# A minibinder against a Haladaptatus SprT-like protein

The starting design is a 69-residue minibinder that lays two helices and a C-terminal strand against an SprT-like domain-containing protein from Haladaptatus.

Target sequence, possibly one domain of the protein: MEPTTRDELLDAAASYAETVPIEVDLSAVDWECSERATRRAGACIYHRGTDLVTIRLTWDAYRAFGWEEFTGTIRHELVHAWEFQRYGESGHGSRFAEKARKLDAPRHCRSFADARLRLVCSSCDWEARRYRASEAVKRPARRRCGACGSRYRVEHGESGRRWRTHAGYLVARRRLGSEW

Starting design: MEAAIARFYKKYKSKRARRLFEFLMENGSPETRERVREGIKTLSPRELYALLKRLARETDDDNYYRHPN

Modelled complex:
């Protein structure tokens, strides 16, 4: 039965975790649902002083992916929990990758967030995501790429509209209207 | 405040709650420890657990290690 509430999601995830063949002490794991919008499907947080792990799951990601796909996120976060509990640290290196492969978990969870707005560098592979029309979105010509200092463009993800100036922003905003 | 400590251990059995409590009573400021003792007396189990988590973060933020996916 698929979860229909946030509390049901957390209960289902905790129960599902008991079936995953990984050496994690689940009595030291706290499950939380994100209280606000985020771009990440999940996160794993370790506190060294208490040796406790928190796995935070994103409701909107579950809704976007469905349960079957979302279990990959749960397995991904359990690999982090395993690394934290065993080694005191975690990353996406070869140790993580080998354990994730054995669990059929993604090495990097895809972003579920509606990348409504992206800043894309003209010269390097730098990108940044934005949810709102900040000054970096409204007036890109007054700013520079955070990595290399070159110019960047803004792209509205759903429509594909792009702009490099404030005038371009105003045109895009007007054209999109309620579809912004 | 031994009575509040005894009350806590009788009421809260989970490993998570106990580790947070013990961490805070050993490492928290006098003010933080008093907030915990008062919370034991006045808060529901859910509210107290949330307080313990918040205070642990405030007390020891540098030792929280987040790995985004």
């Amino acid at each position: 039965m698929e979860p229909t509430t946030r509390d049901e999601l957390l209960d289902a995830a905790a129960s599902y975790a008991e079936t995953v063949p990984i050496e994690v002490d689940l009595s030291a794991v706290d499950w939380e649902c994100s209280e606000r919008a985020t771009r990440r499907a999940g996160a794993c947080i370790y506190h060294r002083g208490t040796d406790l792990v928190t796995i935070r799951l994103t409701w909107d990601a579950y809704r976007a992916f469905g349960w079957e796909e979302f279990t990959g996120t749960i397995r991904h976060e359990l690999v982090h929990a395993w690394e934290f509990q065993r080694y005191g640290e975690s990353g996406h290196g070869s140790r993580f990758a080998e354990k994730a492969r054995k669990l059929d978990a993604p090495r990097h969870c895809r972003s579920f967030a509606d990348a409504r707005l992206r800043l894309v560098c003209s010269s390097c592979d730098w990108e940044a995501r934005r949810y709102r029309a900040s000054e970096a979105v409204k007036r890109p010509a007054r700013r520079r790429c955070g990595a290399c200092g070159s110019r960047y463009r803004v792209e509205h993800g759903e429509s594909g509209r792009r702009w490099r100036t404030h005038a371009g922003y105003l045109v895009a905003r007007r054209r999109l209207g309620s579809e912004w | 405040m031994e009575a509040a400590i005894a009350r806590f251990y009788k009421k809260y059995k989970s490993k998570r709650a106990r580790r947070l409590f013990e961490f805070l009573m050993e490492n928290g400021s006098p003010e933080t420890r008093e907030r915990v003792r008062e919370g034991i007396k006045t808060l529901s189990p859910r509210e107290l657990y949330a307080l313990l988590k918040r205070l642990a973060r405030e007390t020891d933020d540098d030792n929280y290690y987040r790995h985004p996916n």

The binder's helix 2 runs along the target's D25 to D30 and H47 to L52, while helix 4 faces the target's D30 and E32. The binder's strand pairs backbone to backbone with the target's C44 to R48. All structures and outcomes here are computed, with nothing measured in a lab. Each step applies mutations to the binder in the best design so far and is compared with that design.

## Step 1: N63S and H67Y

The binder's N63 makes a backbone hydrogen bond with the target's R48. Its H67 pairs with the target's C44, hydrogen-bonds to H80 and nestles among F84, S90, G91 and H92. Together the mutations are computed to be strongly unfavorable. S63 only grazes the target, and Y67 rests on the target's A43 instead. Tyrosine may be too large for the histidine's niche, though either mutation could be responsible.

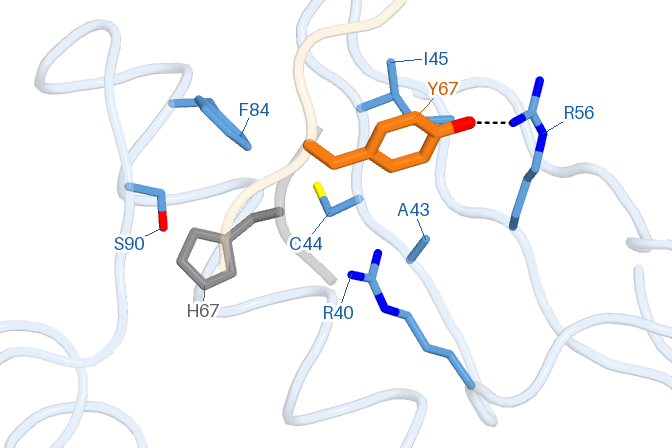
H67Y near the target's A43, C44, F84 and S90, with the old side chain gray, the new one orange and target residues blue. Only one of the repeated predictions is pictured each time, with dashes for its possible hydrogen bonds; the description keeps to bonds found in a majority of the models.

## Step 2: L20I

The binder's L20, in helix 2, lies against the target's L52. Isoleucine greatly underperforms in silico. It still touches L52, but the binder's R19 loses its packing on the target's T50, and its F23 and D60 lose contacts with H47. Branching closer to the backbone may shift how the helix sits.

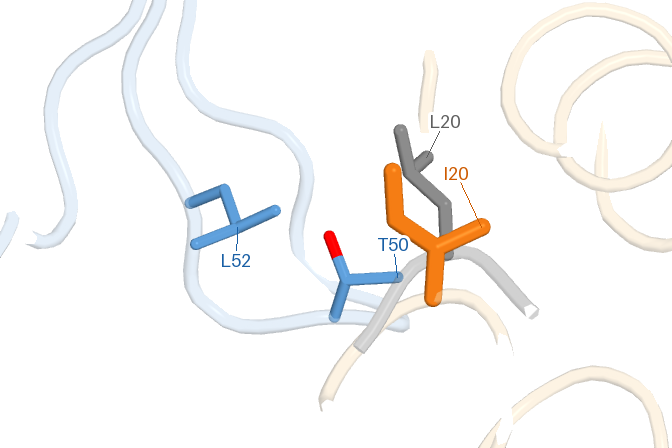
L20I beside the target's T50 and L52.

## Step 3: Y64M

In the binder's strand, Y64 covers the target's I45 and H47 and hydrogen-bonds to H47. With methionine, the modelled interaction gets much weaker. M64 keeps only the packing on H47, and a new salt bridge from the binder's R57 to the target's E32 does not compensate. A flexible chain probably cannot replace the broad ring and its hydroxyl.

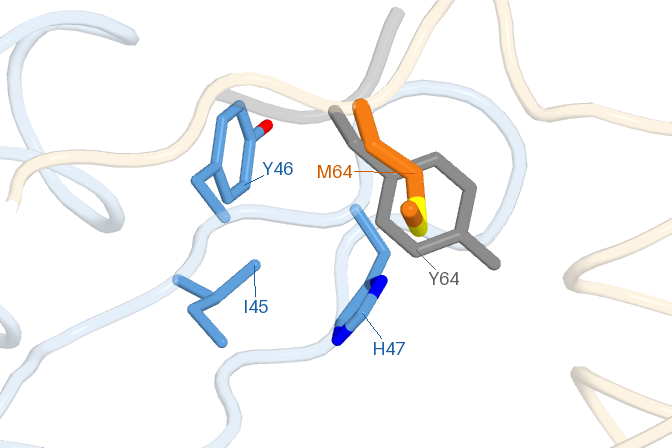
Y64M with the target's I45, Y46 and H47.

## Step 4: K53Y and Y64S

The binder's K53, in helix 4, forms salt bridges with the target's D30 and E32, while Y64 lies over the target's I45 and H47. This pair underperforms badly in silico, and the binder cannot be placed with confidence. Losing either the positive charge or the aromatic surface could explain it.

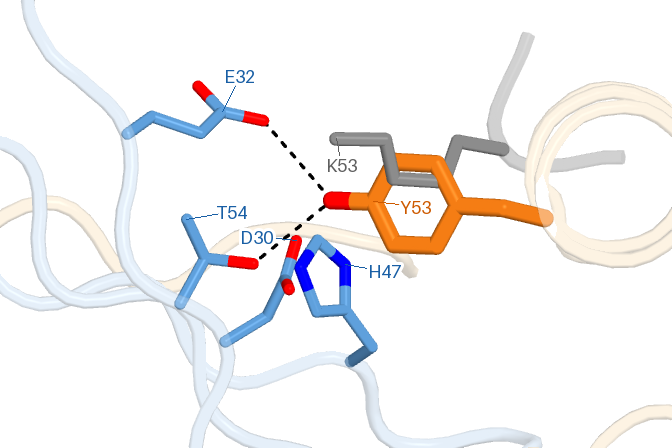
K53Y near the target's D30, E32, H47 and T54.

## Step 5: F23L

The binder's F23, in helix 2, rests on the target's H47, G49 and T50. Leucine is computed to be highly unfavorable and yields no reliable binding mode. It is hydrophobic too, but may lack the flat face that suits this turn of the target.

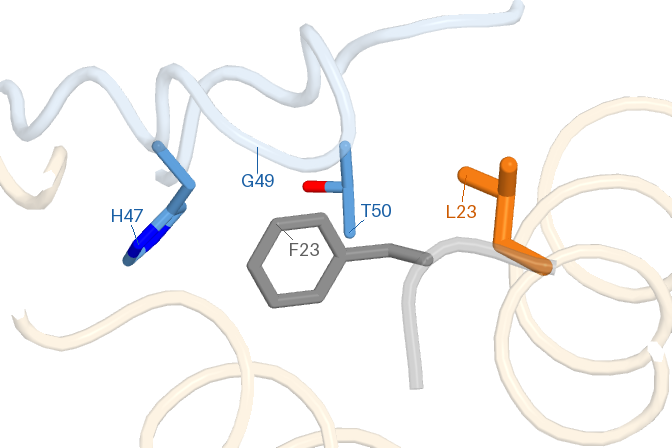
F23L at the target's H47, G49 and T50.

## Step 6: A56H and N69Y

The binder's A56, in helix 4, has no steady contact with the target. Its terminal N69 brushes target residues including G42, H76 and E77. The modelled interaction becomes far weaker, with the binder's placement left uncertain. Both mutations add bulk and might cause crowding, but the original contacts offer little explanation.

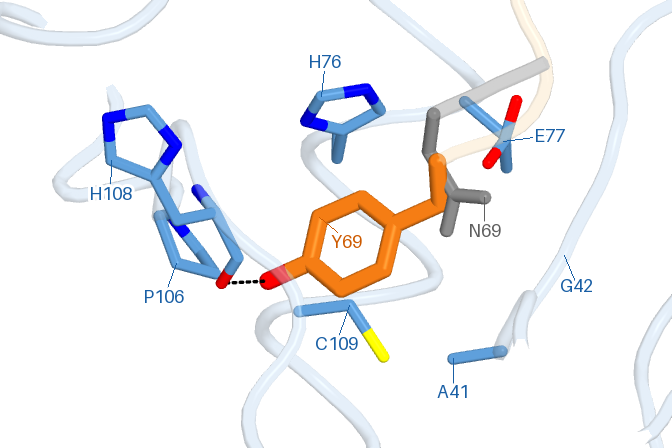
N69Y among the target's A41, G42, H76, E77 and C109.

## Step 7: K15R and Y64F

The binder's K15, in helix 2, forms a salt bridge with the target's D25, hydrogen-bonds to S27 and touches A28. Its Y64 packs and hydrogen-bonds at the target's H47. These conservative mutations are computed to be very unfavorable, and no dependable pose emerges. Phenylalanine lacks the hydroxyl, and arginine presents its charge differently from lysine; either could matter.

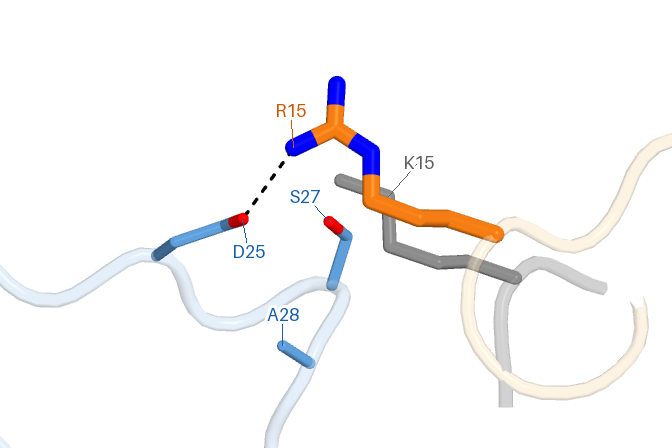
K15R next to the target's D25, S27 and A28.

## Step 8: F23M

Methionine replaces the binder's F23 ring over the target's H47, G49 and T50. It underperforms by a wide margin in silico, with no trustworthy docked arrangement. Taken with leucine, this suggests the site needs aromatic shape as well as hydrophobicity.

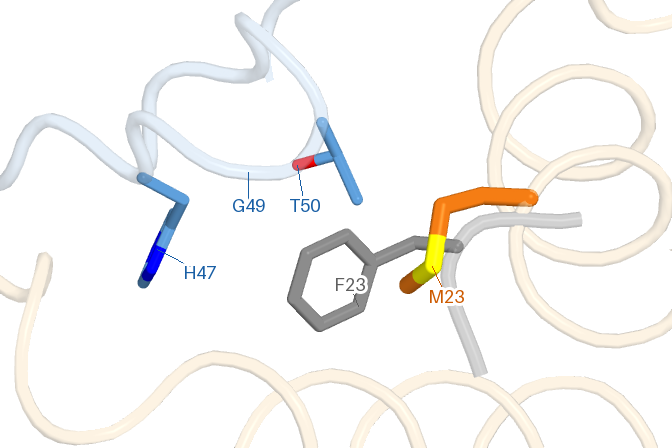
F23M at the target's H47, G49 and T50.

## Step 9: Y65I

In the binder's strand, Y65 pairs through its backbone with the target's Y46, and both touches and hydrogen-bonds to R48. Isoleucine outperforms it in silico and is carried forward. I65 gives up the hydrogen bond to R48, keeps the pairing and packing, and adds contact with the target's F84. The binder's N69 also gains hydrogen bonds to the target's A41 and G42 backbone and packs against E77. Beta-branched residues favor strands, so isoleucine may steady the whole tail.

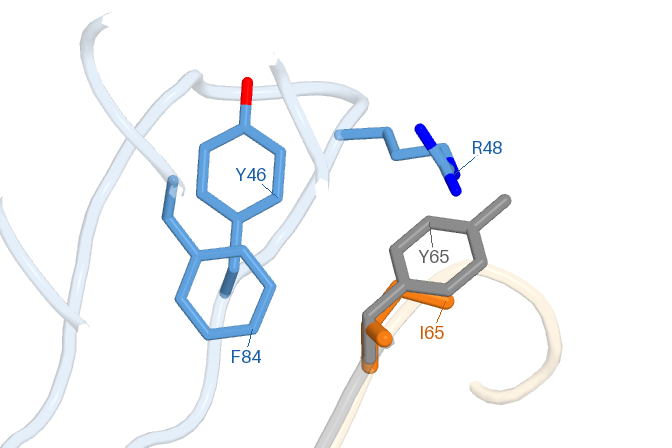
Y65I with the target's Y46, R48 and F84.

## Step 10: Y49F and N63D

The binder's Y49, in helix 4, leans on the target's D30 and hydrogen-bonds to it, while N63 bonds to the target's R48 backbone. The modelled interaction weakens sharply, and the binding geometry is uncertain. Phenylalanine cannot donate a hydrogen bond to D30, but the new charge at position 63 may also contribute.

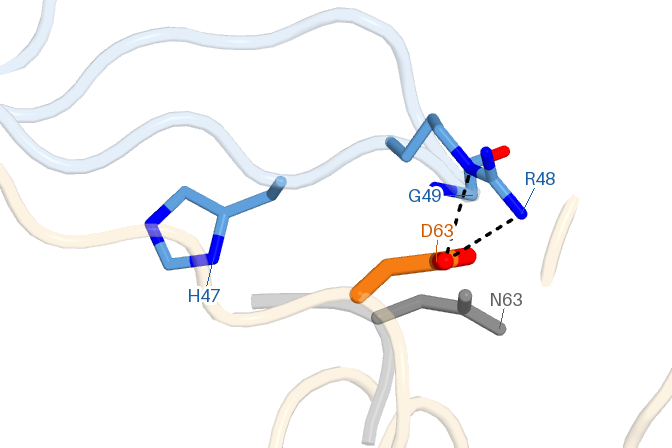
N63D near the target's H47, R48 and G49.

## Step 11: Y49M and Y64M

Methionines replace the binder's Y49, which meets the target's D30, and Y64, which covers the target's I45 and H47. The combination is computed to be severely unfavorable and gives no convincing placement. Y64M was already costly alone, so this says little about position 49.

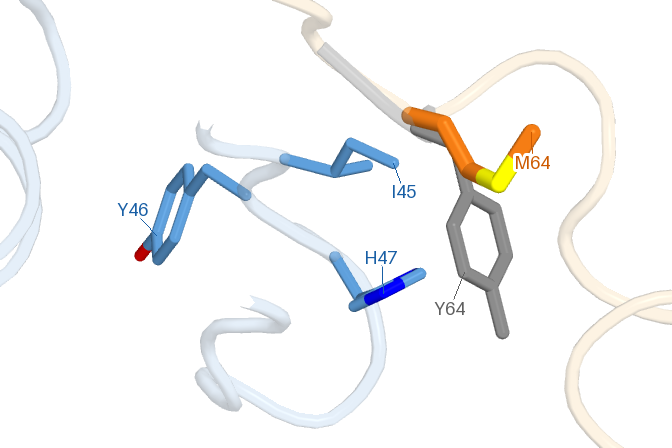
Y64M with the target's I45, Y46 and H47.

## Step 12: Y49L

This mutation alone removes the binder's Y49 ring and hydroxyl from the target's D30. The modelled interaction gets weaker. L49 makes no lasting target contact, and the binder's R16 loses its hydrogen bond to the target's V29 backbone. Tyrosine likely supplies both reach and a donor for the carboxylate, a combination that leucine, methionine and phenylalanine all lack.

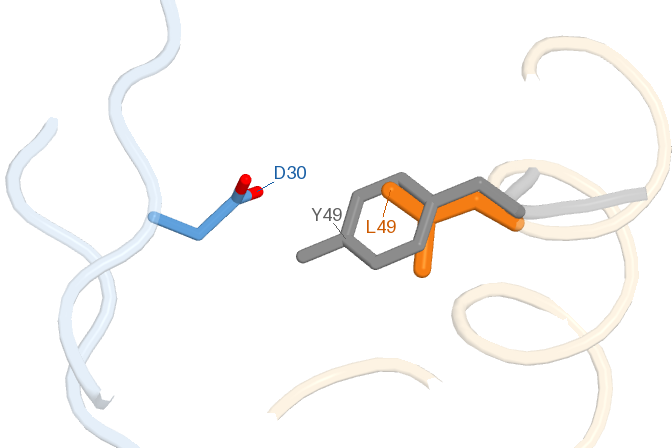
Y49L near the target's D30.

## Step 13: N63G and R66E

The binder's N63 holds the target's R48 by a backbone hydrogen bond. Its R66, in the strand, touches the target's I45 and sits near R56, another positive charge. The pair is computed to be favorable, and both mutations join Y65I. G63 keeps the backbone bond, and E66 packs against the target's A43 and I45. The binder's R57 is no longer close to the target's R56, its N69 gains packing on A41, and its R16 loses a salt bridge with D30.

Relief of charge repulsion is a plausible reason, although E66 forms no salt bridge here. Glycine may also allow a loop shape less accessible to serine or aspartate. Neither mutation is tested alone.

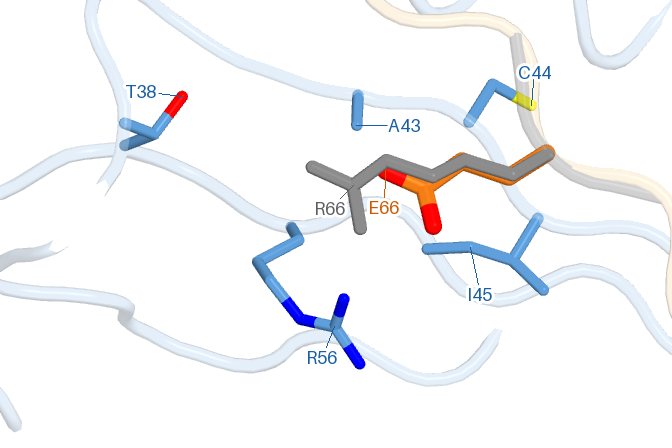
R66E with the target's A43, C44, I45 and R56.

## Step 14: Y64R

Arginine takes the place of the binder's Y64, which packs against the target's I45 and hydrogen-bonds to H47. The design does far worse in silico, and its pose is unreliable. As with methionine, losing the tyrosine's fit probably matters, and a positive charge near the target's R56 may add to the cost.

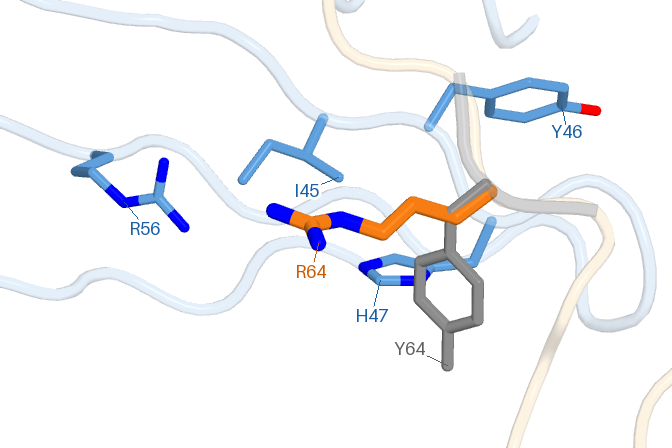
Y64R near the target's I45, H47 and R56.

## Step 15: R19Q

The binder's R19, in helix 2, lies across the target's T50 and L52 and hydrogen-bonds to the D51 backbone. Glutamine makes the modelled interaction much weaker. Q19 still touches L52 but bonds to the T50 backbone instead. The binder's K15 loses its hydrogen bond to the target's S27, and its D60 stops packing on H47. The shorter, neutral side chain may hold the helix less well against this acidic region.

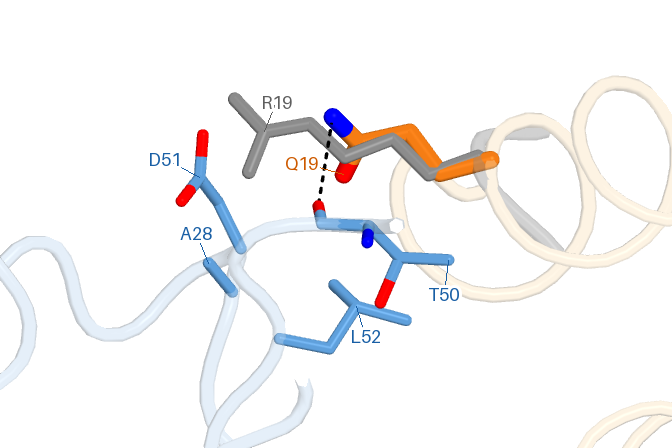
R19Q with the target's A28, T50, D51 and L52.

## Step 16: K53P

Proline replaces the binder's K53, the salt-bridge partner of the target's D30 and E32. It is computed to be strongly unfavorable. P53 has no stable target contact, the binder's Y49 loses its hydrogen bond to D30, and its R16 loses contacts with the target's A28 and V29. Salt bridges from the binder's R16 and E66 to the target's D30 and R56, respectively, do not make up for this. Like tyrosine, proline removes the charge, and it probably distorts helix 4 too.

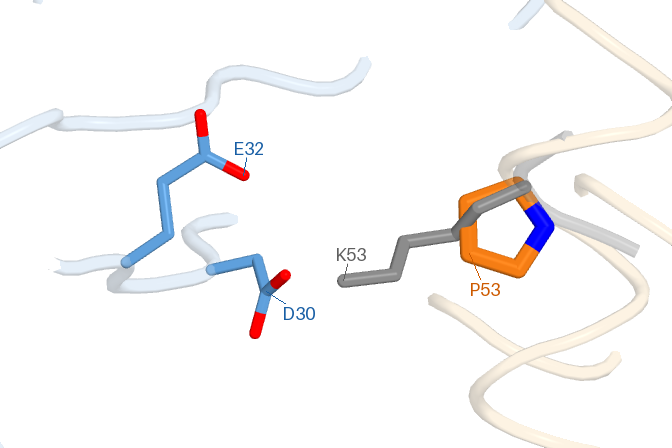
K53P near the target's D30 and E32.

## The resulting design

The best design overall carries N63G, Y65I and R66E. It outperforms the starting design in silico, and its interface is predicted with confidence.

Final sequence: MEAAIARFYKKYKSKRARRLFEFLMENGSPETRERVREGIKTLSPRELYALLKRLARETDDDGYIEHPN

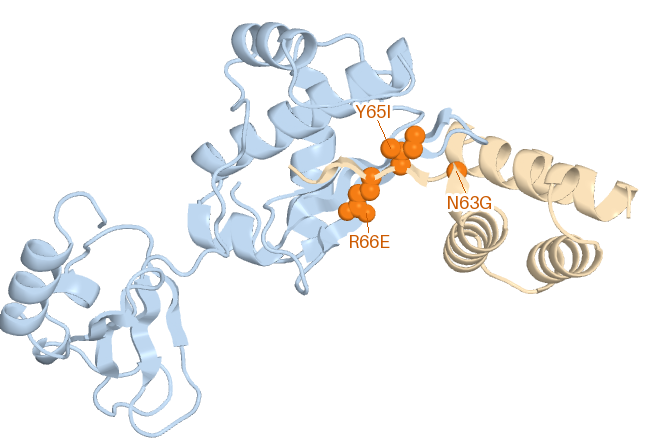
The final complex, with the target pale blue, the binder pale orange and the side chains that differ from the start as orange spheres.

## What this target wants from a binder

The predictions favor a strand paired with the target's C44 to R48. Along it, they favor tyrosine at binder position 64 over the target's I45 and H47, and isoleucine at 65 reaching F84. Glycine at 63 and glutamate at 66 are favorable as a pair. The binder's H67 and N69 anchor the tail near the target's H80 and G42, although neither is tested alone.

On helix 2, the predictions favor arginine at 19 and leucine at 20 against the target's L52, with phenylalanine at 23 over H47, G49 and T50. The target's acidic D25, D30 and E32 appear to suit positive charges and hydrogen-bond donors, supplied by the binder's K15, Y49 and K53.

The computed outcomes argue against non-aromatic replacements at binder positions 23, 49 and 64, isoleucine at 20, glutamine at 19, proline at 53 and, more tentatively, positive charge near the target's R56.